The nanobody in this study covers a mainly helical patch on a bacterial (2Fe-2S) ferredoxin domain-containing protein. One stretch of the patch combines greasy side chains with small polar ones, while another places glutamates beside further hydrophobic residues. All structures and effects described here come from a predictive model rather than from experiment, and real binding may differ.

Target sequence: MARPYQKLVFVCVHGRTCPLQGSLDTCDALRQLVTLAGLRDRIRIVKSGCLAQCGHGPMVAIEPDGAWYCGVTEADAERLFEGPILNDSPLTELLYQPASSGKNVLPPDRWPIPPL

Starting nanobody: QVQLVESGGGLAQAGGSLRLSCAASGRTDSIKVVAWFRQPPGKEREFVAAGLWRRGGGYYADSVKGRFTISRDNAKNTVYLQMNSLKPEDTAVYYCAAALRVGLDDEGRYDYWGQGTQVTVSS

This is the structural model for those sequences.
Amino acid sequence: MARPYQKLVFVCVHGRTCPLQGSLDTCDALRQLVTLAGLRDRIRIVKSGCLAQCGHGPMVAIEPDGAWYCGVTEADAERLFEGPILNDSPLTELLYQPASSGKNVLPPDRWPIPPL
Amino acid sequence: QVQLVESGGGLAQAGGSLRLSCAASGRTDSIKVVAWFRQPPGKEREFVAAGLWRRGGGYYADSVKGRFTISRDNAKNTVYLQMNSLKPEDTAVYYCAAALRVGLDDEGRYDYWGQGTQVTVSS
Repeated sequence: MARPYQKLVFVCVHGRTCPLQGSLDTCDALRQLVTLAGLRDRIRIVKSGCLAQCGHGPMVAIEPDGAWYCGVTEADAERLFEGPILNDSPLTELLYQPASSGKNVLPPDRWPIPPL
Repeated sequence: QVQLVESGGGLAQAGGSLRLSCAASGRTDSIKVVAWFRQPPGKEREFVAAGLWRRGGGYYADSVKGRFTISRDNAKNTVYLQMNSLKPEDTAVYYCAAALRVGLDDEGRYDYWGQGTQVTVSS
């Protein structure tokens, strides 16, 4: 089966929490790493809508790998790129372990502060 | 702090090749991105190519894509620019630059610069 990309890397940049946790910076850093590695034709960094894991972000999901990562800040982008994205080597410290299938939303009092 | 020294410039004929080198010294493990810029006579400095410090691949300006290749020798802390199918418009002073943060073709994001090496391509 032909695919236009070897991997899609979904970075949750919408919803109520992931943007407040810095997901846009994470997305931008990953896109620059892919570009500087000359891999824009093989790896696509996708700005995604809410992944329904509010409070655990920034959330990153890698397909077709099927691995999800939580708390992925801009500072973690290089390690995520080097390990899971380039070398299929899990970044185990940030590997997401959801409490249940489907939606996993932290209570609002556990969401990132500061207040707006 | 990082020091960068370019070499390998000189005179080439159109259609020829040159290989530029950029040797890095100092705190080289702090480098994230390395790039080549050039300043043609009477023009502003322009982006040529960039890549990650320790990994293969690169990103190229459209005017050099397919003709120039950035590469490196990690053991020597040296970055190369292989310039093939040279054209008279490639005539410029070529600069090596290094950034401590990931960045693309914006010269303002580069923290360290070499002194430049002249490349002259005759018709």

Residues are numbered sequentially along each chain, without an antibody numbering scheme. Initially, the nanobody's CDR1 loop rests Val33 on target Leu36 and pairs Lys32 with target Glu78. CDR2 spans both stretches, and CDR3 lies along the target from Gln32 to Leu36. Every substitution is in the nanobody, and each mutant is compared with the parent sequence, meaning the best design so far.

## Mutant 1: positions 102 and 109

The substitutions are valine 102 to serine and arginine 109 to asparagine, both in CDR3. Val102 sits against target Gln32 and Leu33, while Arg109 has no consistent partner on the target.

The mutant is predicted to bind worse, and the model cannot place it reliably. Trading a hydrophobic contact for a small polar group is a plausible cause, though the change at 109 may contribute.

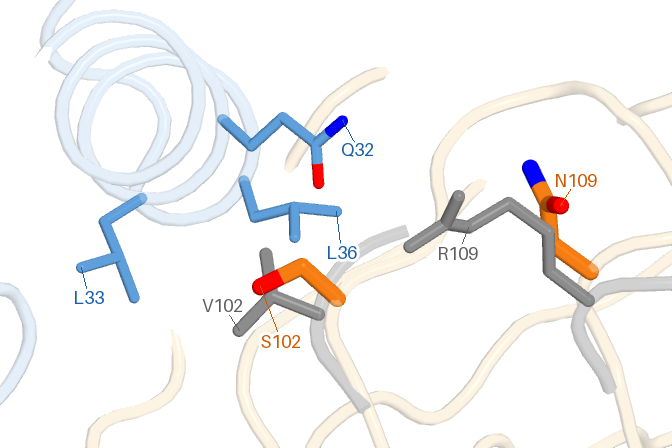
Valine 102 to serine and arginine 109 to asparagine near target Gln32, Leu33 and Leu36, with old side chains gray, new ones orange and target residues blue. Each close-up shows one of several predicted models, with close polar atoms joined by dashes; the text follows the consensus of the predictions, so the two can differ.

## Mutant 2: positions 52 and 104

Here leucine 52 to histidine accompanies leucine 104 to proline. Leu52, in CDR2, nestles against target Leu33, Leu36 and Ala37, and Leu104 covers target Gln32, Thr35 and Leu36.

Predicted binding is far worse, with no dependable pose. Histidine brings polarity to a greasy spot, and proline shortens the side chain and constrains the backbone, so either could be responsible.

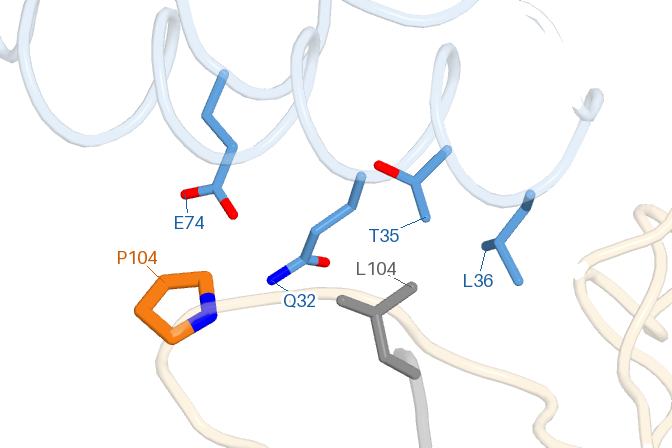
Leucine 104 to proline, overlaid on the parent's pose, with target Gln32, Thr35 and Leu36.

## Mutant 3: position 52

Leucine 52 to phenylalanine alters only the residue that meets target Leu33, Leu36 and Ala37.

The model expects worse binding and leaves the placement uncertain. Phenylalanine is also hydrophobic, so the likely problem is shape: a broad, rigid ring may not fit where leucine does.

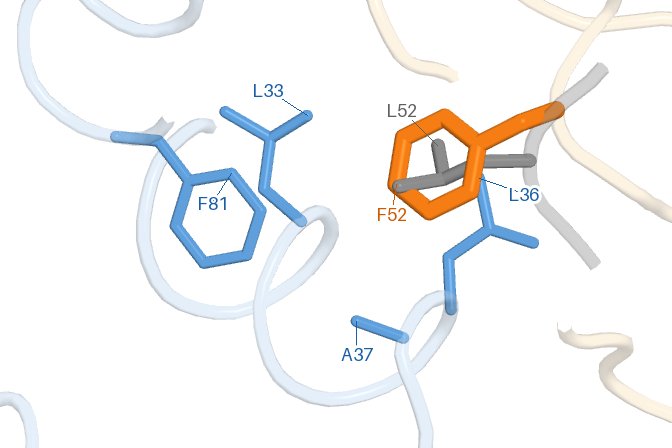
Leucine 52 to phenylalanine beside target Leu33, Leu36, Ala37 and Phe81.

## Mutant 4: positions 59 and 104

This mutant combines tyrosine 59 to tryptophan with leucine 104 to lysine. Tyr59, in CDR2, leans on target Thr35, which Leu104 also touches along with Gln32 and Leu36.

The pair is predicted to bind much worse, and no trustworthy complex emerges. Lysine would bring a charge next to target Leu36, and tryptophan needs extra room, but their effects cannot be separated.

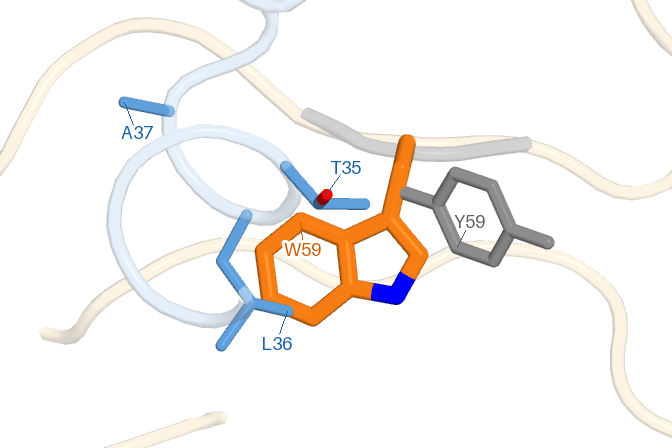
Tyrosine 59 to tryptophan, overlaid on the parent's pose, with target Thr35, Leu36 and Ala37.

## Mutant 5: positions 51 and 104

The substitutions are glycine 51 to serine and leucine 104 to isoleucine. Gly51, in CDR2, only grazes target Leu36, whereas Leu104 lies against Gln32, Thr35 and Leu36.

Predicted binding is essentially unchanged, so the parent sequence stays. Both new residues keep their predecessors' contacts, suggesting that isoleucine can stand in for leucine here. Elsewhere, nanobody Arg55 loses its packing and salt bridge with target Glu82.

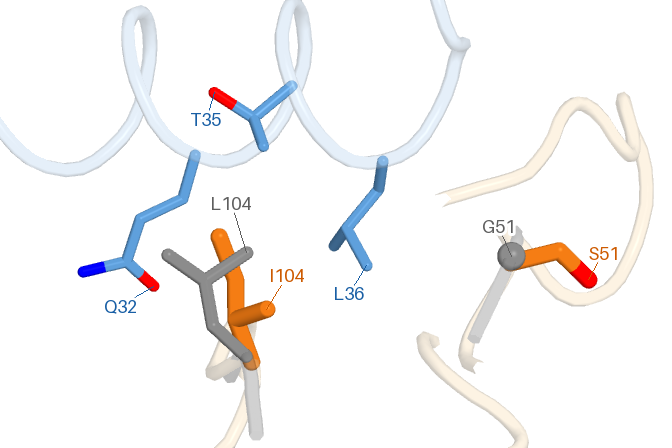
Leucine 104 to isoleucine and glycine 51 to serine, with target Gln32, Thr35 and Leu36.

## Mutant 6: positions 32 and 50

Lysine 32 to serine is paired with alanine 50 to tryptophan. Lys32 lies against target Glu78 and forms a salt bridge with it, while Ala50, in CDR2, brushes target Leu36.

This mutant is expected to bind far worse and has no reliable pose. Serine cannot replace the charge pair, and tryptophan may crowd a space that suits alanine.

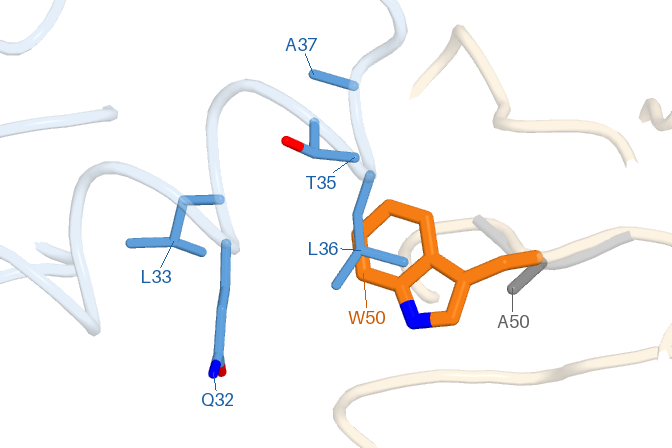
Alanine 50 to tryptophan, overlaid on the parent's pose, with target Gln32, Leu33, Thr35, Leu36 and Ala37.

## Mutant 7: position 52

Leucine 52 to valine shortens the side chain facing target Leu33, Leu36 and Ala37.

The prediction is for much worse binding, without a well-defined pose. Valine probably cannot reach across this hydrophobic patch. Together with the phenylalanine result, this suggests a site that is selective about size and shape.

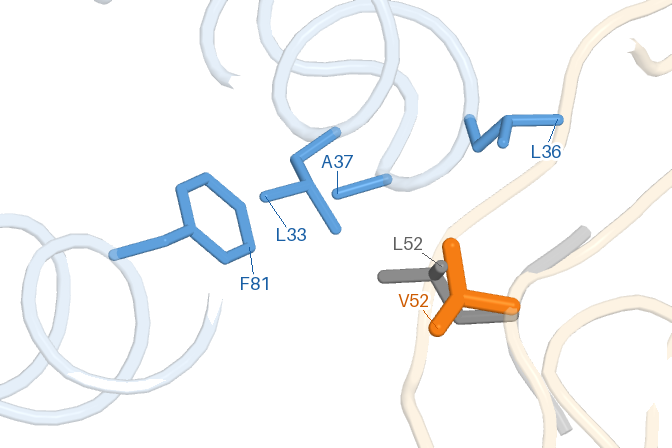
Leucine 52 to valine, overlaid on the parent's pose, with target Leu33, Leu36, Ala37 and Phe81.

## Mutant 8: positions 50 and 56

Alanine 50 to valine and glycine 56 to valine enlarge two CDR2 residues, which lightly touch target Leu36 and Ala37, respectively.

Binding is predicted to be worse, and the model is unsure where the nanobody sits. A light contact need not mean spare room: branched side chains could crowd the interface, and losing glycine could strain the loop.

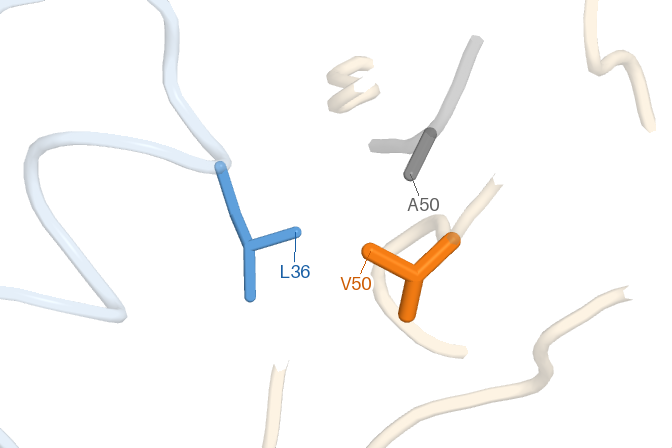
Alanine 50 to valine next to target Leu36.

## Mutant 9: positions 32 and 55

The substitutions are lysine 32 to arginine and arginine 55 to leucine. Lys32 pairs with target Glu78. Arg55, in CDR2, lies against target Glu82 and Leu86 and forms a salt bridge with Glu82.

The mutant is predicted to bind better and becomes the parent sequence. Arg32 keeps the bridge to Glu78, and Leu55 settles against target Phe81 and Glu82. The unchanged nanobody Arg54 now bridges to both Glu78 and Glu82. The gain may reflect a division of labor, with leucine covering hydrophobic surface while its neighbor handles the charges, though neither substitution is tested alone.

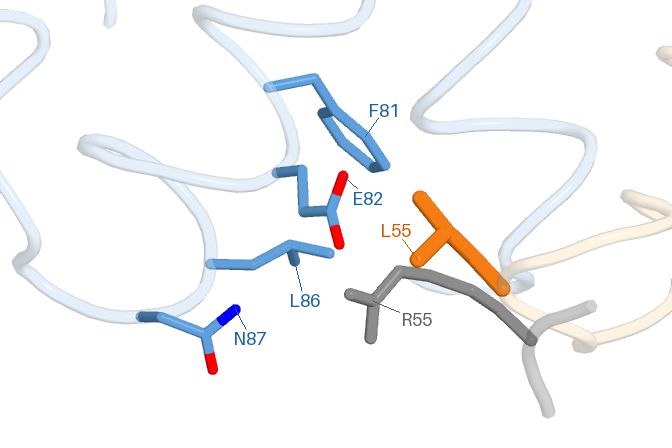
Arginine 55 to leucine among target Phe81, Glu82, Leu86 and Asn87.

## Mutant 10: position 103

Glycine 103 to arginine changes a CDR3 residue whose backbone makes a hydrogen bond to target Gln32.

The model expects about the same binding, and the substitution is not kept. Arg103 only skims Gln32 and lacks the hydrogen bond. The position seems to tolerate a long side chain without gaining from it.

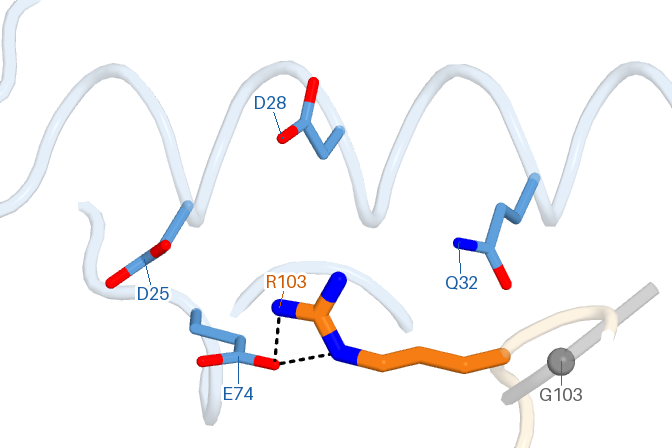
Glycine 103 to arginine near target Asp25, Asp28, Gln32 and Glu74.

## Mutant 11: positions 52 and 55

Leucine 52 to methionine comes with leucine 55 to isoleucine. Leu52 contacts target Leu33, Leu36 and Ala37, and Leu55 contacts target Phe81 and Glu82.

These conservative changes are predicted to bind worse. Met52 exchanges Ala37 for Phe81 and Ile55 adds Leu86, but nanobody Arg54 loses its bridge to target Glu78. The altered packing may shift the loop enough to disturb that charge pair.

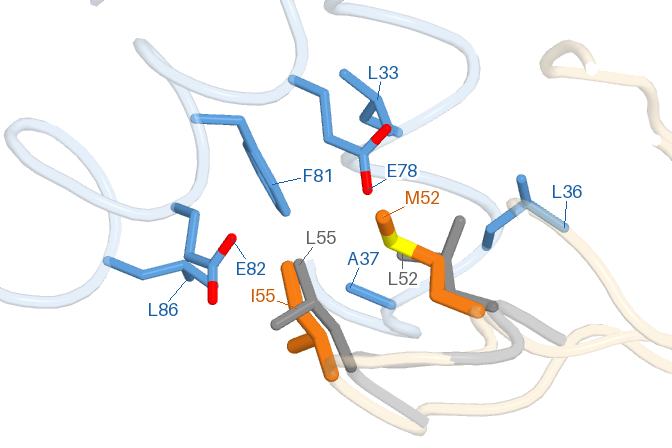
Leucine 52 to methionine and leucine 55 to isoleucine, with target Leu33, Leu36, Ala37, Glu78, Phe81, Glu82 and Leu86.

## Mutant 12: positions 57 and 59

This mutant carries glycine 57 to arginine and tyrosine 59 to aspartate. Gly57, in CDR2, grazes target Leu36 and Ala37, and in this parent Tyr59 rests on target Thr35 and Leu36.

Far worse binding is predicted, with no convincing placement. Both substitutions bring charge to an uncharged surface, and they also remove an aromatic ring and a flexible glycine, any of which could matter.

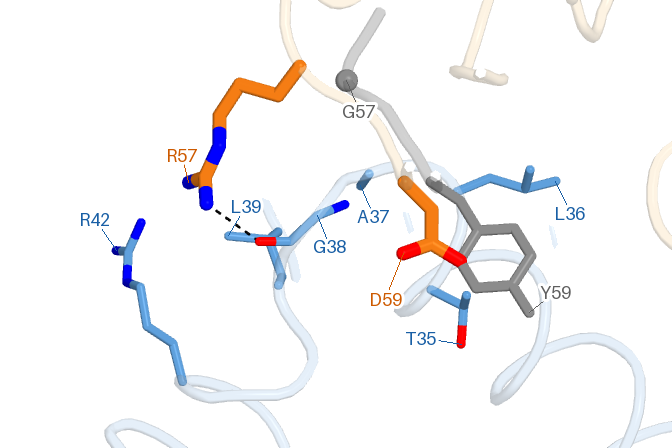
Glycine 57 to arginine and tyrosine 59 to aspartate, with target Thr35, Leu36, Ala37 and Arg42.

## Mutant 13: positions 103 and 104

The substitutions are glycine 103 to threonine and leucine 104 to isoleucine. Gly103 has its backbone hydrogen bond to target Gln32, and Leu104 covers target Gln32, Thr35 and Leu36.

Predicted binding is better, and both pass into the parent sequence. Ile104 keeps the same partners, while Thr103 lightly touches Gln32 and Leu36 without the hydrogen bond. These contacts do not explain the gain. Adjacent residues branched near the backbone might stiffen CDR3, but that is conjecture.

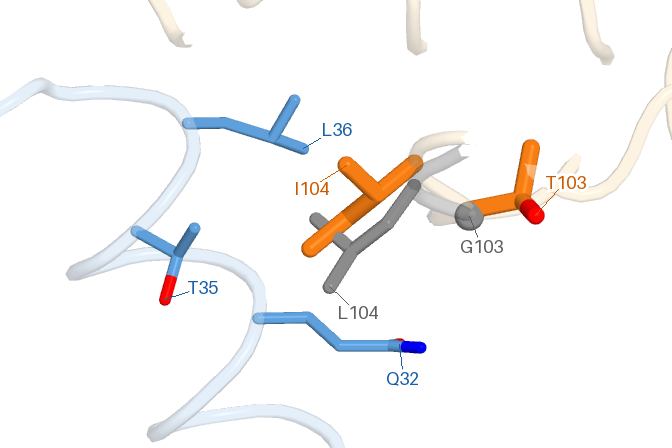
Leucine 104 to isoleucine and glycine 103 to threonine, with target Gln32, Thr35 and Leu36.

## Mutant 14: positions 52 and 102

Leucine 52 to valine is combined with valine 102 to arginine. Leu52 meets target Leu33, Leu36 and Ala37, and Val102 meets target Gln32 and Leu33.

The mutant is expected to bind much worse, and its pose is unresolved. Val52 alone had a similarly large predicted cost in an earlier parent, so little can be concluded about Arg102.

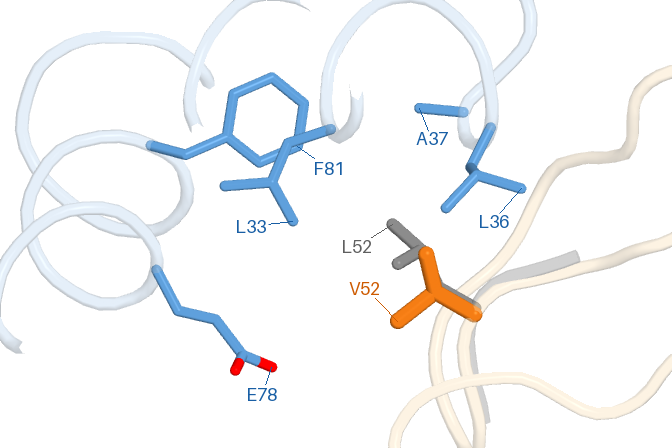
Leucine 52 to valine, overlaid on the parent's pose, with target Leu33, Leu36, Ala37 and Phe81.

## Mutant 15: positions 52 and 59

Here leucine 52 to valine joins tyrosine 59 to alanine. Leu52 spans target Leu33, Leu36 and Ala37, and Tyr59 leans on target Thr35.

The model predicts far worse binding. Val52 retains Leu36 but loses Leu33 and Ala37, supporting the idea that valine is too short. Ala59 touches Thr35 and Leu36, and its share of the loss is unknown.

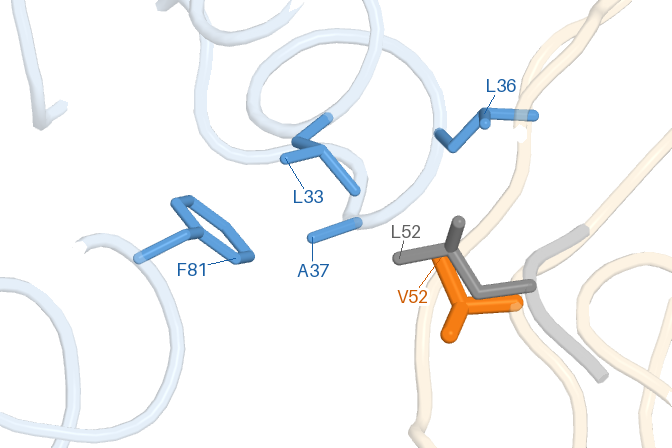
Leucine 52 to valine beside target Leu33, Leu36, Ala37 and Phe81.

## Mutant 16: positions 54 and 103

The substitutions are arginine 54 to tyrosine and threonine 103 to tyrosine. Arg54 forms salt bridges with target Glu78 and Glu82, while Thr103 brushes target Gln32 and Leu36.

Predicted binding becomes much worse. Tyr54 finds no stable partner, and Tyr103 makes the same light contacts as threonine. The lost salt bridges are the likeliest cause, although an effect at 103 cannot be excluded.

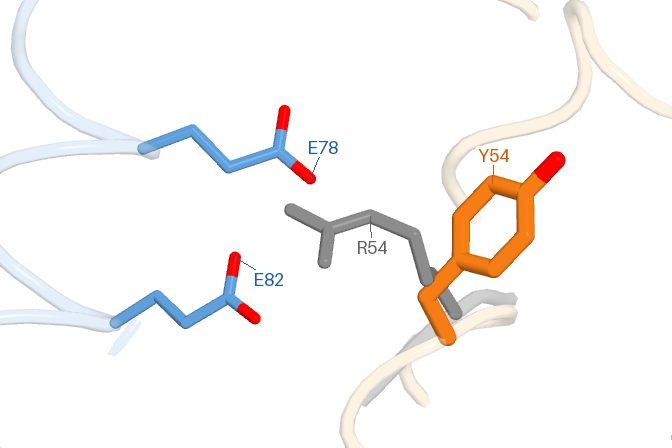
Arginine 54 to tyrosine opposite target Glu78 and Glu82.

## Mutant 17: positions 51 and 55

Glycine 51 to phenylalanine accompanies leucine 55 to arginine, which restores the starting residue. Gly51 grazes target Leu36, and Leu55 lies on target Phe81 and Glu82.

This combination is predicted to bind worse. Phe51 still only grazes Leu36, and Arg55 rests on target Leu86 instead. Nanobody Arg54 loses its bridge to Glu82, while nanobody Arg109 gains one to target Glu74, apparently too little to compensate. The result fits a preference for leucine at 55, though the bulky Phe51 may also disturb the loop.

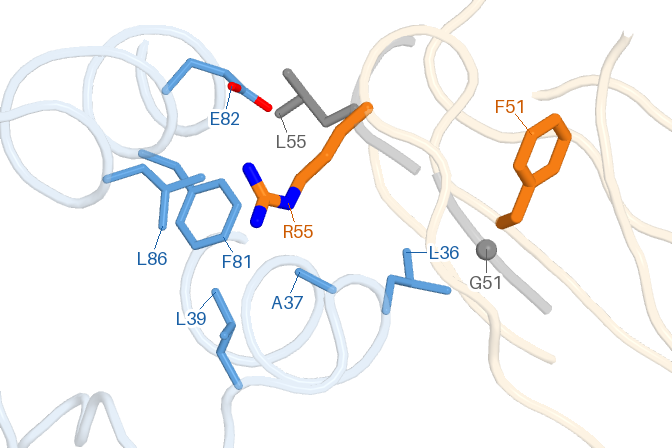
Leucine 55 to arginine and glycine 51 to phenylalanine, with target Leu36, Ala37, Phe81, Glu82 and Leu86.

## Mutant 18: position 102

Valine 102 to leucine lengthens the side chain that touches target Gln32 and Leu33.

The mutant is predicted to bind better and becomes the parent sequence. Leu102 keeps both partners and also reaches target Ala29. As the only substitution, it earns the credit, probably because it covers more of the helix while staying hydrophobic.

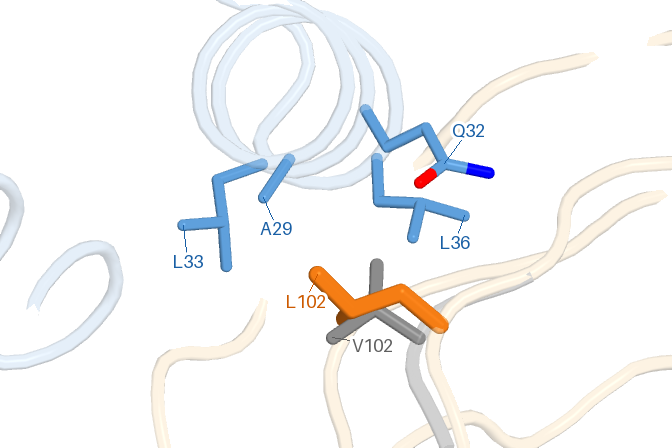
Valine 102 to leucine against target Ala29, Gln32, Leu33 and Leu36.

## What the target wants from a binder

The best design is mutant 18, which differs from the start by Arg32, Leu55, Leu102, Thr103 and Ile104. It is predicted to bind far better than the starting nanobody, and its interface is modelled with confidence.

Final nanobody: QVQLVESGGGLAQAGGSLRLSCAASGRTDSIRVVAWFRQPPGKEREFVAAGLWRLGGGYYADSVKGRFTISRDNAKNTVYLQMNSLKPEDTAVYYCAAALRLTIDDEGRYDYWGQGTQVTVSS

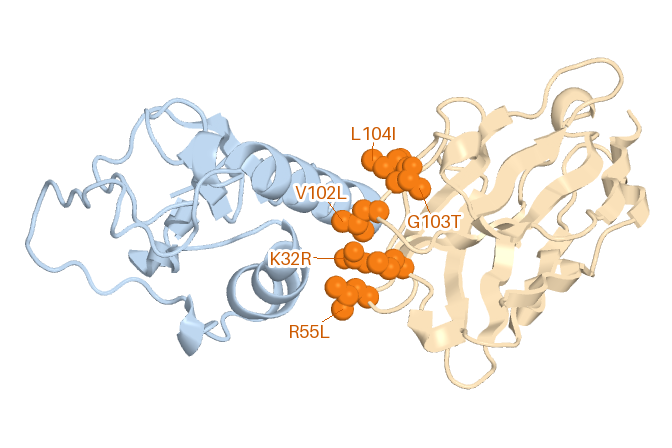
The final complex, with the target pale blue, the nanobody pale orange and the side chains that differ from the start as orange spheres.

On the target helix from Ala29 to Ala37, the predictions favor well-fitted aliphatic side chains: leucine at nanobody positions 52 and 102, and isoleucine or leucine at 104. Nanobody Val33 and Tyr59 complete the cover over target Leu36 and Thr35, and nanobody Gly58 makes a backbone-to-backbone hydrogen bond with Leu36. Threonine at 103 is favored in combination with Ile104.

On the acidic stretch, the predictions favor arginine at nanobody position 32 facing target Glu78, arginine at 54 bridging Glu78 and Glu82, and leucine at 55 against target Phe81.

They argue against replacing nanobody Leu52, especially with the shorter valine. With less certainty, since these substitutions come in pairs, they also discourage removing the positive charge at 32 or 54, placing polar or charged side chains at 102 or 104, replacing Tyr59, and adding much bulk at 50, 51, 56 or 57.